Minibinder design against an SMI1/KNR4 family protein

The target was an SMI1/KNR4 family protein from Bacteroidales.

Target sequence: MTVEDFINKAKNQDSRNFFEPYTGDISSVPSGIVELYRKANPINVEIDTRKFGSIHFYPLEDLENLKNDYSFMPKDSFIFASNNGDPIFIENSRFYITYESRFNPEQLSDSFESFLDYIKIK

Starting binder sequence: MKLTKEEILEIVKELDPEVVEELREELKELIEEFLKNWDPNKITRAVNPEAGIYITAYKSRDEGGYKLKVIIDRPDGVKELIIPYKPDELKLN

Predicted complex (target, then binder):
């Protein structure tokens, strides 16, 4: 699933899902997900999935605060979403989820497009 | 629904009565910290890793706009409960 397909599917799923291209500095965003933010910074985006239920996607403006909120996570982890508070993150160009209480990462995919396929967006 | 300190204690008691009995004062302090720090624009967390108690509020578009998550993470396993709430339902009392 491409970023464009994701945007369209998200908007069709719920009209509250809103995206806005980000024109500021994205140098801190890993290359594996930078296309999402450049094209469609998620604003109030929550996606129903068959694999995990609801996934919340955070806007780029929230990402620094997410590091503070998830300070138990390794410093190299890039948190961009969550499933009921469990962080979804990128580390070493791979996509993971872990419990917020117990670090036990499960690899979900090795790219953003395969991550979107893996979560089975309704 | 109104989520006071007493209601959060009741929730934790249903999840793990032993924790409420054993760690009552630590739990009360943690709930007070959570309620004082709660911010609708952030993920609010109050954590006691030694006791294995995690209280988190996070944004959700389901019922009320937020969810309260209580985790009991102890050697015998992890227990969790998730409760939807509205911003005006949290009270520091």
């Amino acid at each position: 699933m491409t970023v464009e397909d994701f945007i369209n599917k998200a908007k069709n799923q719920d009209s509250r899902n809103f995206f806005e291209p980000y024109t500021g500095d994205i140098s801190s965003v890993p290359s594996g997900i930078v296309e999402l933010y450049r094209k469609a910074n998620p604003i109030n985006v929550e996606i129903d999935t068959r694999k995990f239920g609801s996934i919340h996607f955070y806007p780029l403006e929230d990402l620094e605060n997410l590091k503070n909120d998830y300070s138990f996570m390794p410093k190299d982890s890039f948190i961009f979403a969550s499933n009921n508070g469990d962080p979804i993150f990128i580390e070493n160009s791979r996509f993971y989820i872990t419990y917020e209480s117990r670090f036990n990462p499960e690899q979900l995919s090795d790219s953003f497009e395969s991550f979107l396929d893996y979560i089975k967006i309704k | 629904m109104k989520l006071t300190k007493e209601e959060i204690l009741e929730i934790v008691k249903e999840l793990d009565p032993e924790v409420v009995e054993e760690l009552r004062e630590e739990l009360k302090e943690l709930i007070e910290e959570f309620l004082k720090n709660w911010d609708p624009n952030k993920i609010t967390r109050a954590v006691n890793p030694e006791a294995g108690i995690y209280i988190t509020a996070y944004k959700s578009r389901d019922e009320g706009g937020y969810k309260l998550k209580v985790i009991i993470d102890r050697p015998d396993g992890v227990k969790e409960l998730i409760i939807p709430y509205k911003p005006d339902e949290l009270k520091l009392n």

Every structure and binding effect described here was computed, and none was measured.

The first mutant carried R45E. In the binder's first strand, R45 had formed a salt bridge with target E100 and a hydrogen bond to the backbone of target D69. Predicted affinity fell sharply, and the starting design was kept. The model could not place the mutant reliably, probably because glutamate turned attraction into repulsion between these acidic residues.

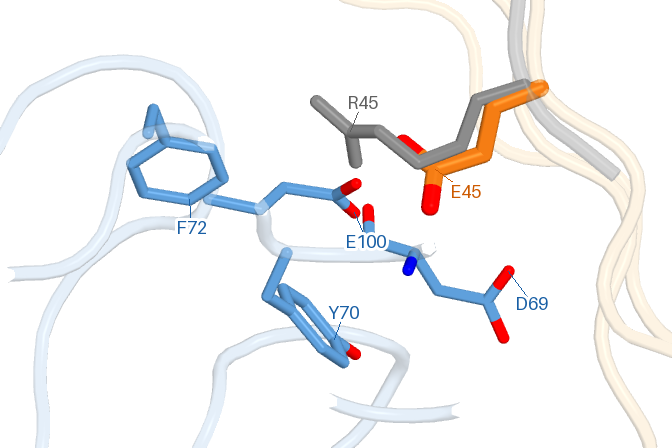
R45E near target D69, Y70, F72 and E100, with the old side chain in gray, the new one in orange and target residues in blue. Throughout, dashed lines are the polar contacts of just the one model drawn; the text counts only contacts that most of the models share.

The next mutant combined L15F, K42R and R61Q. Helix residue L15 and loop residue K42 had no lasting target contacts. R61, in another loop, had paired with target D14, hydrogen-bonded to N17, N44 and E46, and lain against the like-charged R16. The mutant was predicted to bind better and became the best design so far. R42 now packed against target N65 and D69, forming a salt bridge with the latter. Q61 gave up the D14 pairing but kept much of the hydrogen bonding without putting a positive charge beside R16. Either could have helped, while F15 stayed off the interface.

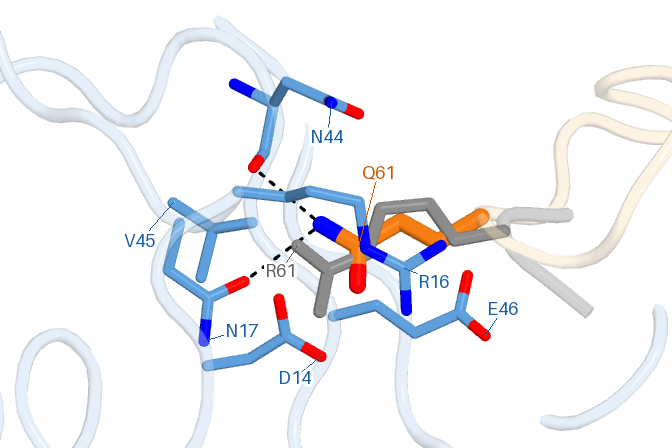
R61Q among target D14, R16, N17, N44 and E46.

Y58R and K69I were tried on this new background. Binder Y58, in the second strand, had rested on target N84 and G85. K69, in the third, had bridged target D86 and E100 and hydrogen-bonded to the N84 backbone. The pair was computed to be highly unfavorable and was dropped. No reliable complex emerged. Isoleucine cannot make lysine's charged contacts, though losing the aromatic ring may also have mattered.

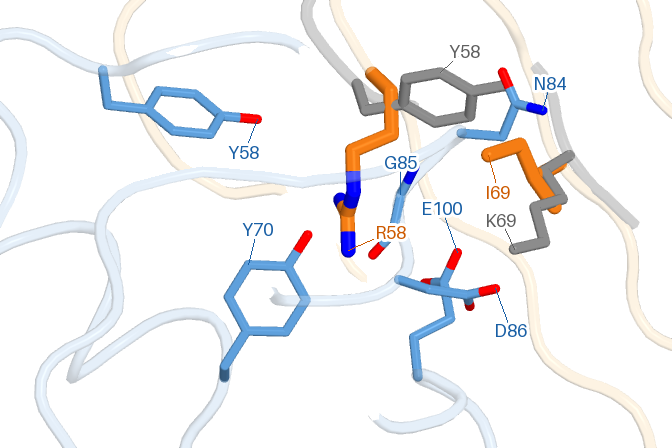
K69I and Y58R near target N84, G85, D86 and E100.

Another mutant brought together Y58F, K59R and D73S. Beside Y58 and its contacts with target N84 and G85, binder K59 had paired with target D62, while D73 in the third strand had paired with target R102. By the model, this mutant was much less likely to bind. The binder shifted, with R59 entering the site around target D14, R16 and N17 that Q61 had used, and R42 leaving target N65 and D69. F58 retained only N84, and S73 merely grazed target S101. The rearrangement may explain the loss, but no one mutation could be blamed.

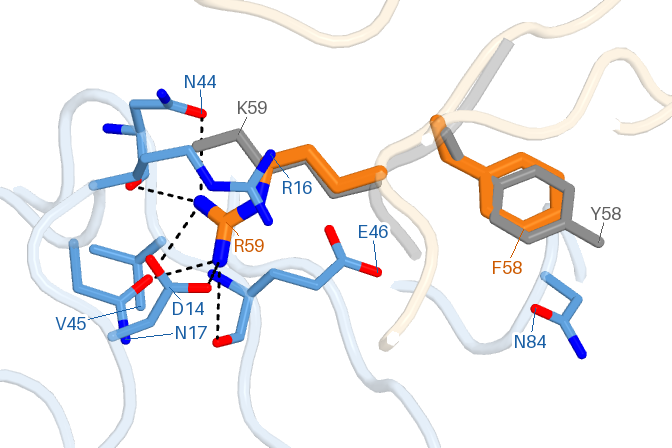
K59R and Y58F with target D14, R16, N17, N44, E46 and N84.

R45V replaced an arginine that, in the best design so far, lay against target F72 and held E100 by both side chain and backbone. The mutant was expected to be a far weaker binder. Its placement was uncertain. Since a neutral residue fared badly here as well as an acidic one, arginine's reach and positive charge were probably useful in themselves.

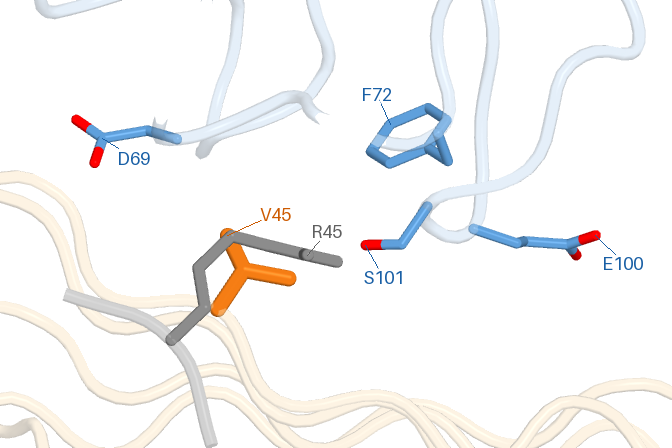
R45V near target D69, F72, E100 and S101.

R42E reversed the charge of the loop arginine that packed on target N65 and paired with D69. Predicted affinity fell steeply. The model found no dependable binding arrangement, consistent with repulsion between the new glutamate and the acidic face of this target helix.

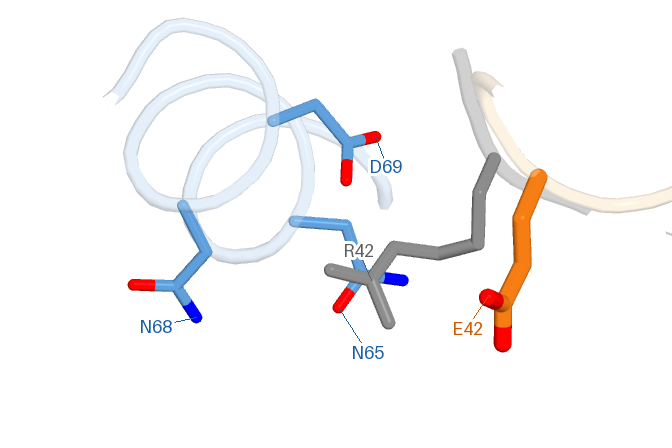
R42E beside target N65, N68 and D69.

I43V shortened the neighboring loop residue, which had touched target L66, D69 and Y70 and hydrogen-bonded to D69 through its own backbone. The mutation was computed to be favorable and was carried forward. Valine lost L66 but kept the other contacts. The smaller side chain may have let the loop settle more comfortably, although the contacts alone did not explain the gain.

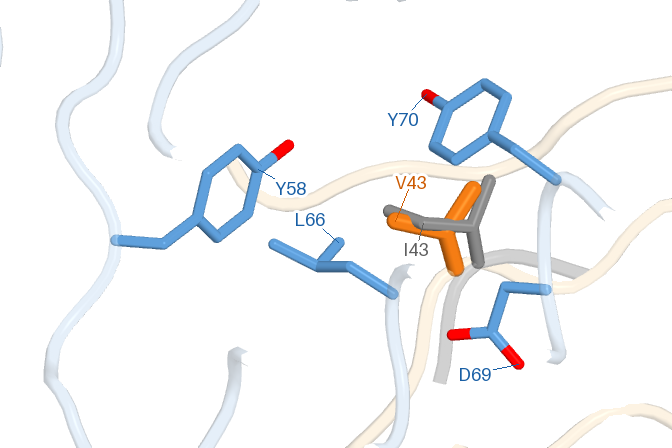
I43V among target Y58, L66, D69 and Y70.

Y58S, K59L and D73Q came next, altering the binder's ring over target N84 and G85 and its salt bridges to target D62 and R102. This combination was predicted to bind far worse and was set aside. With no trustworthy complex to inspect, the lost packing and the lost charges were both plausible causes.

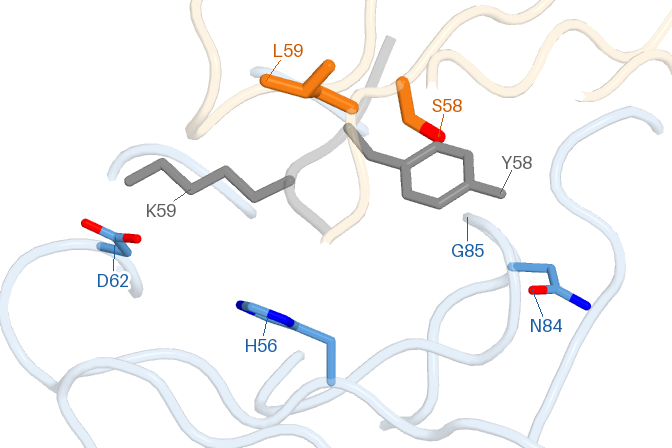
K59L and Y58S near target H56, D62, N84 and G85.

V47P changed a first-strand residue that had no consistent contact with the target. The model rated the mutant much less likely to bind. It could not be docked with confidence. Proline lacks a backbone hydrogen-bond donor and fits poorly within strands, so it may have distorted the sheet that presented R45.

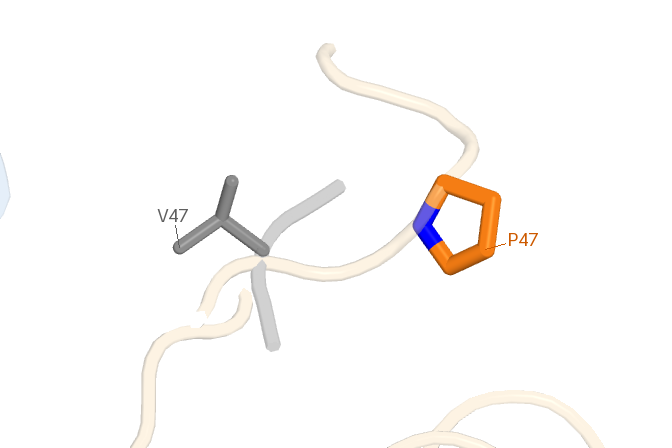
V47P, with no target residue close enough to be drawn.

The following mutant paired K59R with S60K. Binder K59 had formed the salt bridge to target D62, and S60, in the adjoining loop, had only brushed target E46. There was a large fall in predicted affinity. R59 again moved to target D14, R16 and N17, the binder shifted, and R42 traded target D69 for D62. K60 scarcely reached target R16. Seeing the same rearrangement in both K59R mutants suggested that this arginine drew the binder into a poorer position, though it was never tested alone.

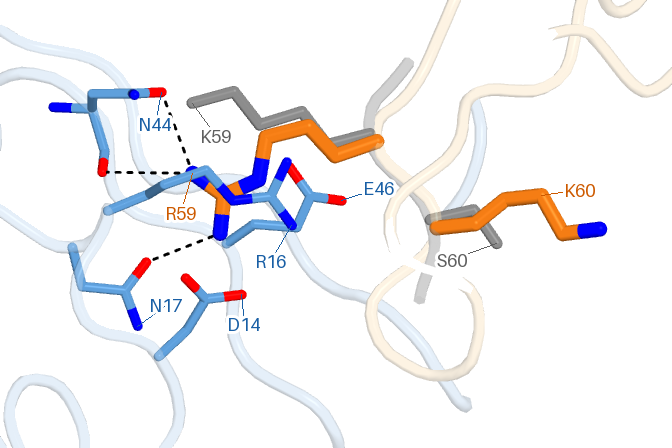
K59R and S60K with target D14, R16, N17, N44 and E46.

R42K, Y58I and Q61R were then combined. R42 had held target N65 and D69, binder Y58 had covered target N84 and G85, and Q61 had hydrogen-bonded to target R16, N17, N44 and E46. The result was expected to be a much weaker binder. K42 made no lasting contact, I58 touched only N84, and binder V43 lost its hydrogen bond to target D69. R61 regained target D14 but again set its charge beside R16. That recovered salt bridge apparently could not offset the other changes.

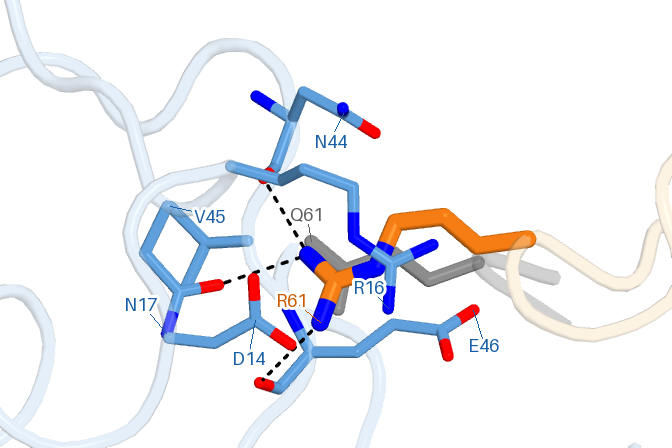
Q61R among target D14, R16, N17, N44 and E46.

K69N altered only the strand lysine that reached target D86, E100 and the N84 backbone. It was computed to be strongly unfavorable. The binding geometry became uncertain. Asparagine can donate hydrogen bonds, but it is short and uncharged, and probably could not stand in for lysine between these acids.

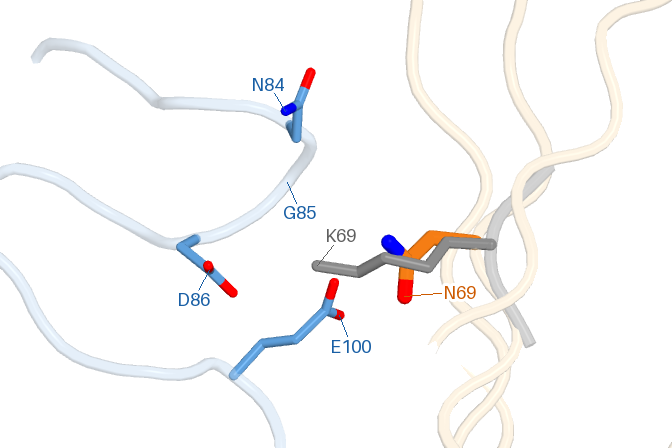
K69N near target N84, G85, D86 and E100.

A further mutant carried Y58R, Q61D and V78E. Binder Y58 had packed on target N84 and G85, Q61 had sat against target R16 and E46, and V78 in the fourth strand had just skimmed target R102. The model made binding far less likely. It offered no reliable structure of the complex. Aspartate might have been repelled by E46, but Y58R had also appeared in an earlier mutant with much lower predicted affinity, so the cause remained open.

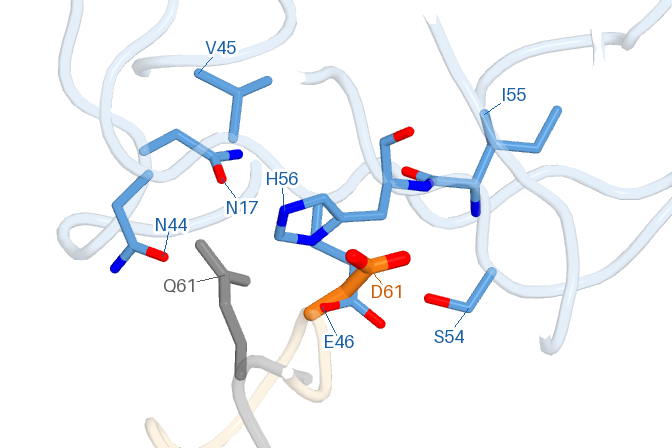
Q61D near target N17, N44, E46 and H56.

K69T put a small, branched residue in place of the lysine linking target N84, D86 and E100. This mutant was predicted to bind much worse. It too lacked a dependable placement. Threonine generally suits strands, so the missing length and charge seemed the likelier problem, in keeping with the asparagine and isoleucine mutants.

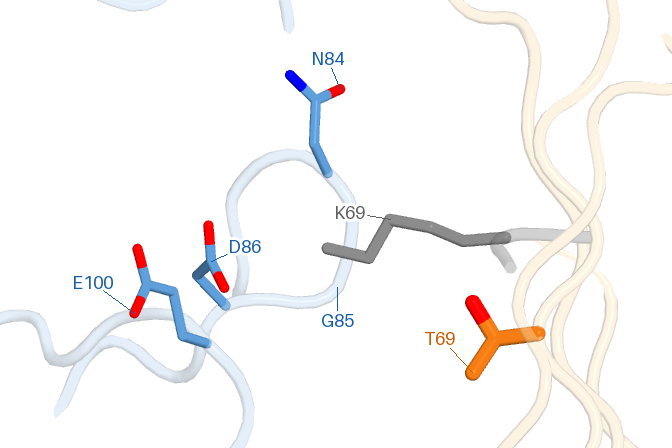
K69T near target N84, G85, D86 and E100.

R42K was next tested alone, keeping a positive charge where arginine had engaged target N65 and D69. Predicted affinity dropped substantially. The model could not settle on a complex. Charge alone was apparently insufficient, and arginine's broad, flat guanidinium group may have been needed to lie against the helix while pairing with D69. This also suggested that K42R had contributed to the earlier gain.

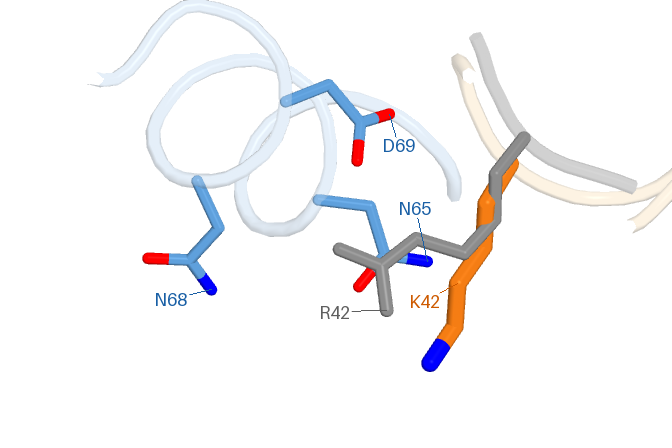
R42K beside target N65, N68 and D69.

K59T, D62N and D73L removed charges along the binder. K59 had paired with target D62, the binder's own loop residue D62 had lightly touched target R16, and D73 had paired with target R102. The set was computed to be very unfavorable. In a shifted complex, T59 hydrogen-bonded to target E46, N62 touched target D48 and L73 packed on target F103. These contacts seemingly did not make up for the lost salt bridges, including that between binder R42 and target D69.

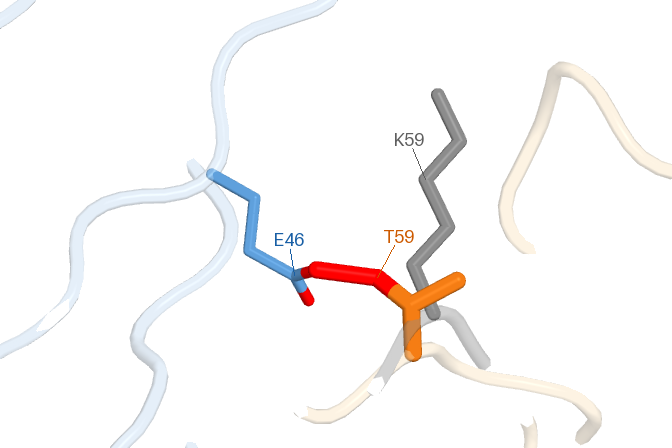
K59T beside target E46.

K28E and I71V were introduced together. K28, in the binder's second helix, had no regular target contact, while I71 in the third strand had packed on target E100 and S101. Predicted affinity rose, making this the best design so far. E28 stayed off the interface and V71 kept only S101. Binder T56 also stopped packing on target E100, as did binder I82 on target N84. The contacts did not account for the improvement, and neither mutation was isolated.

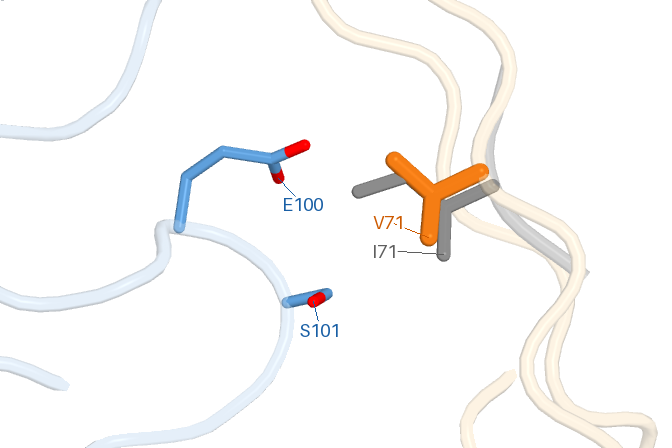
I71V beside target E100 and S101.

I11R, W38F and V43I were made on that design. Neither I11 in the first helix nor W38 in a loop had steadily touched the target, whereas V43 had packed on target Y58, D69 and Y70. The mutant was expected to bind far more weakly. The binder shifted, I43 lay against target H56 and Y58, and R42 swapped target D69 for D62. R11 and F38 made no lasting target contacts, but they may have disturbed the binder's own packing.

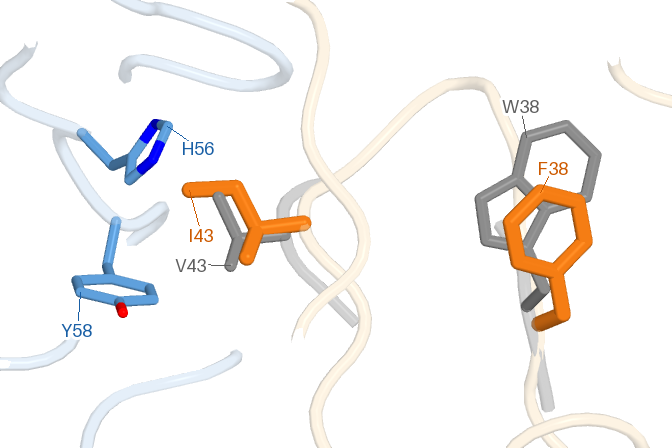
V43I and W38F with target H56 and Y58.

V43I was also combined with Y58F and V70I. V43 had packed on target Y58, D69 and Y70 and hydrogen-bonded to D69, binder Y58 had lain over target N84 and G85, and strand residue V70 had no stable target contact. This mutant was predicted to bind considerably worse and was discarded. I43 added target L66 but lost the backbone hydrogen bond, F58 kept the tyrosine's packing, and I70 remained off the interface. Binder R45 lost target F72 and the E100 backbone. Extra bulk at position 43 may have unsettled its neighbors, in line with the earlier preference for valine, though the other mutations could have contributed.

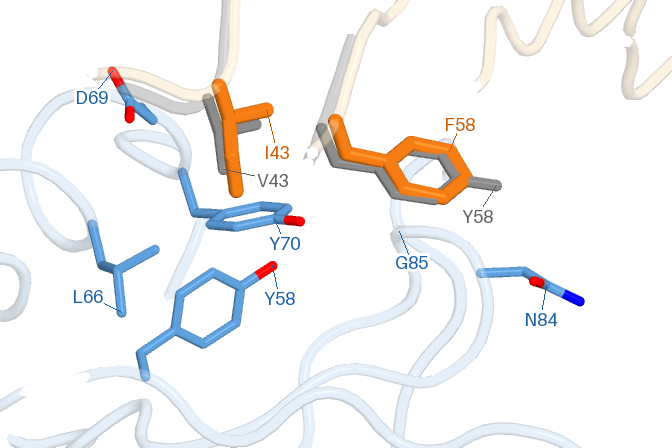
V43I and Y58F with target Y58, L66, D69, Y70, N84 and G85.

The best design overall carried L15F, K28E, K42R, I43V, R61Q and I71V. It was predicted to bind far better than the starting design, with a confidently modelled interface.

Final binder sequence: MKLTKEEILEIVKEFDPEVVEELREELEELIEEFLKNWDPNRVTRAVNPEAGIYITAYKSQDEGGYKLKVVIDRPDGVKELIIPYKPDELKLN

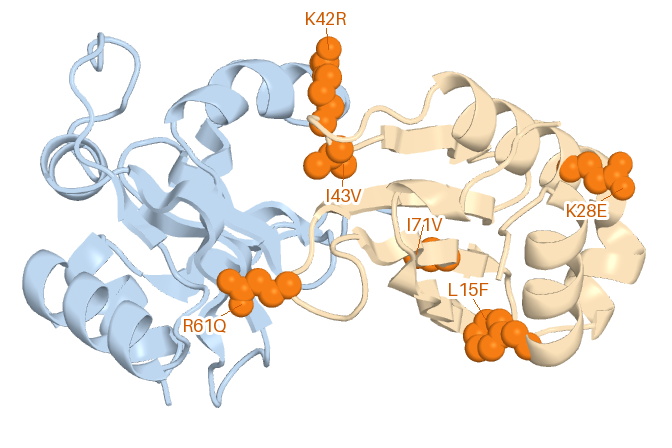
The whole final complex, with the target in pale blue, the binder in pale orange and side chains that differ from the start as orange spheres.

The predictions favored long, positively charged side chains facing the target's acidic residues. The clearest preferences were binder R42 against target N65 and D69, R45 against target Y70, F72 and E100, and K69 between target D86 and E100. Even lysine was a poor substitute at position 42. Valine was preferred to isoleucine at position 43, where it packed on target Y58, D69 and Y70 and kept a backbone hydrogen bond to D69.

Other preferences rested on combined mutations and were less certain. They favored neutral, hydrogen-bonding Q61 between target R16 and E46, tyrosine at binder position 58 over target N84 and G85, compact V71 against target S101, and acidic D73 opposite target R102. Binder Y54 on target S101 and T56 on target E100 also supported the interface but were never varied. The predictions argued against acidic or short residues at the key basic positions, proline at binder position 47 and, more tentatively, arginine at position 59. New contacts gained by shifting the binder and pulling R42 away from target D69 consistently came with much weaker predicted binding.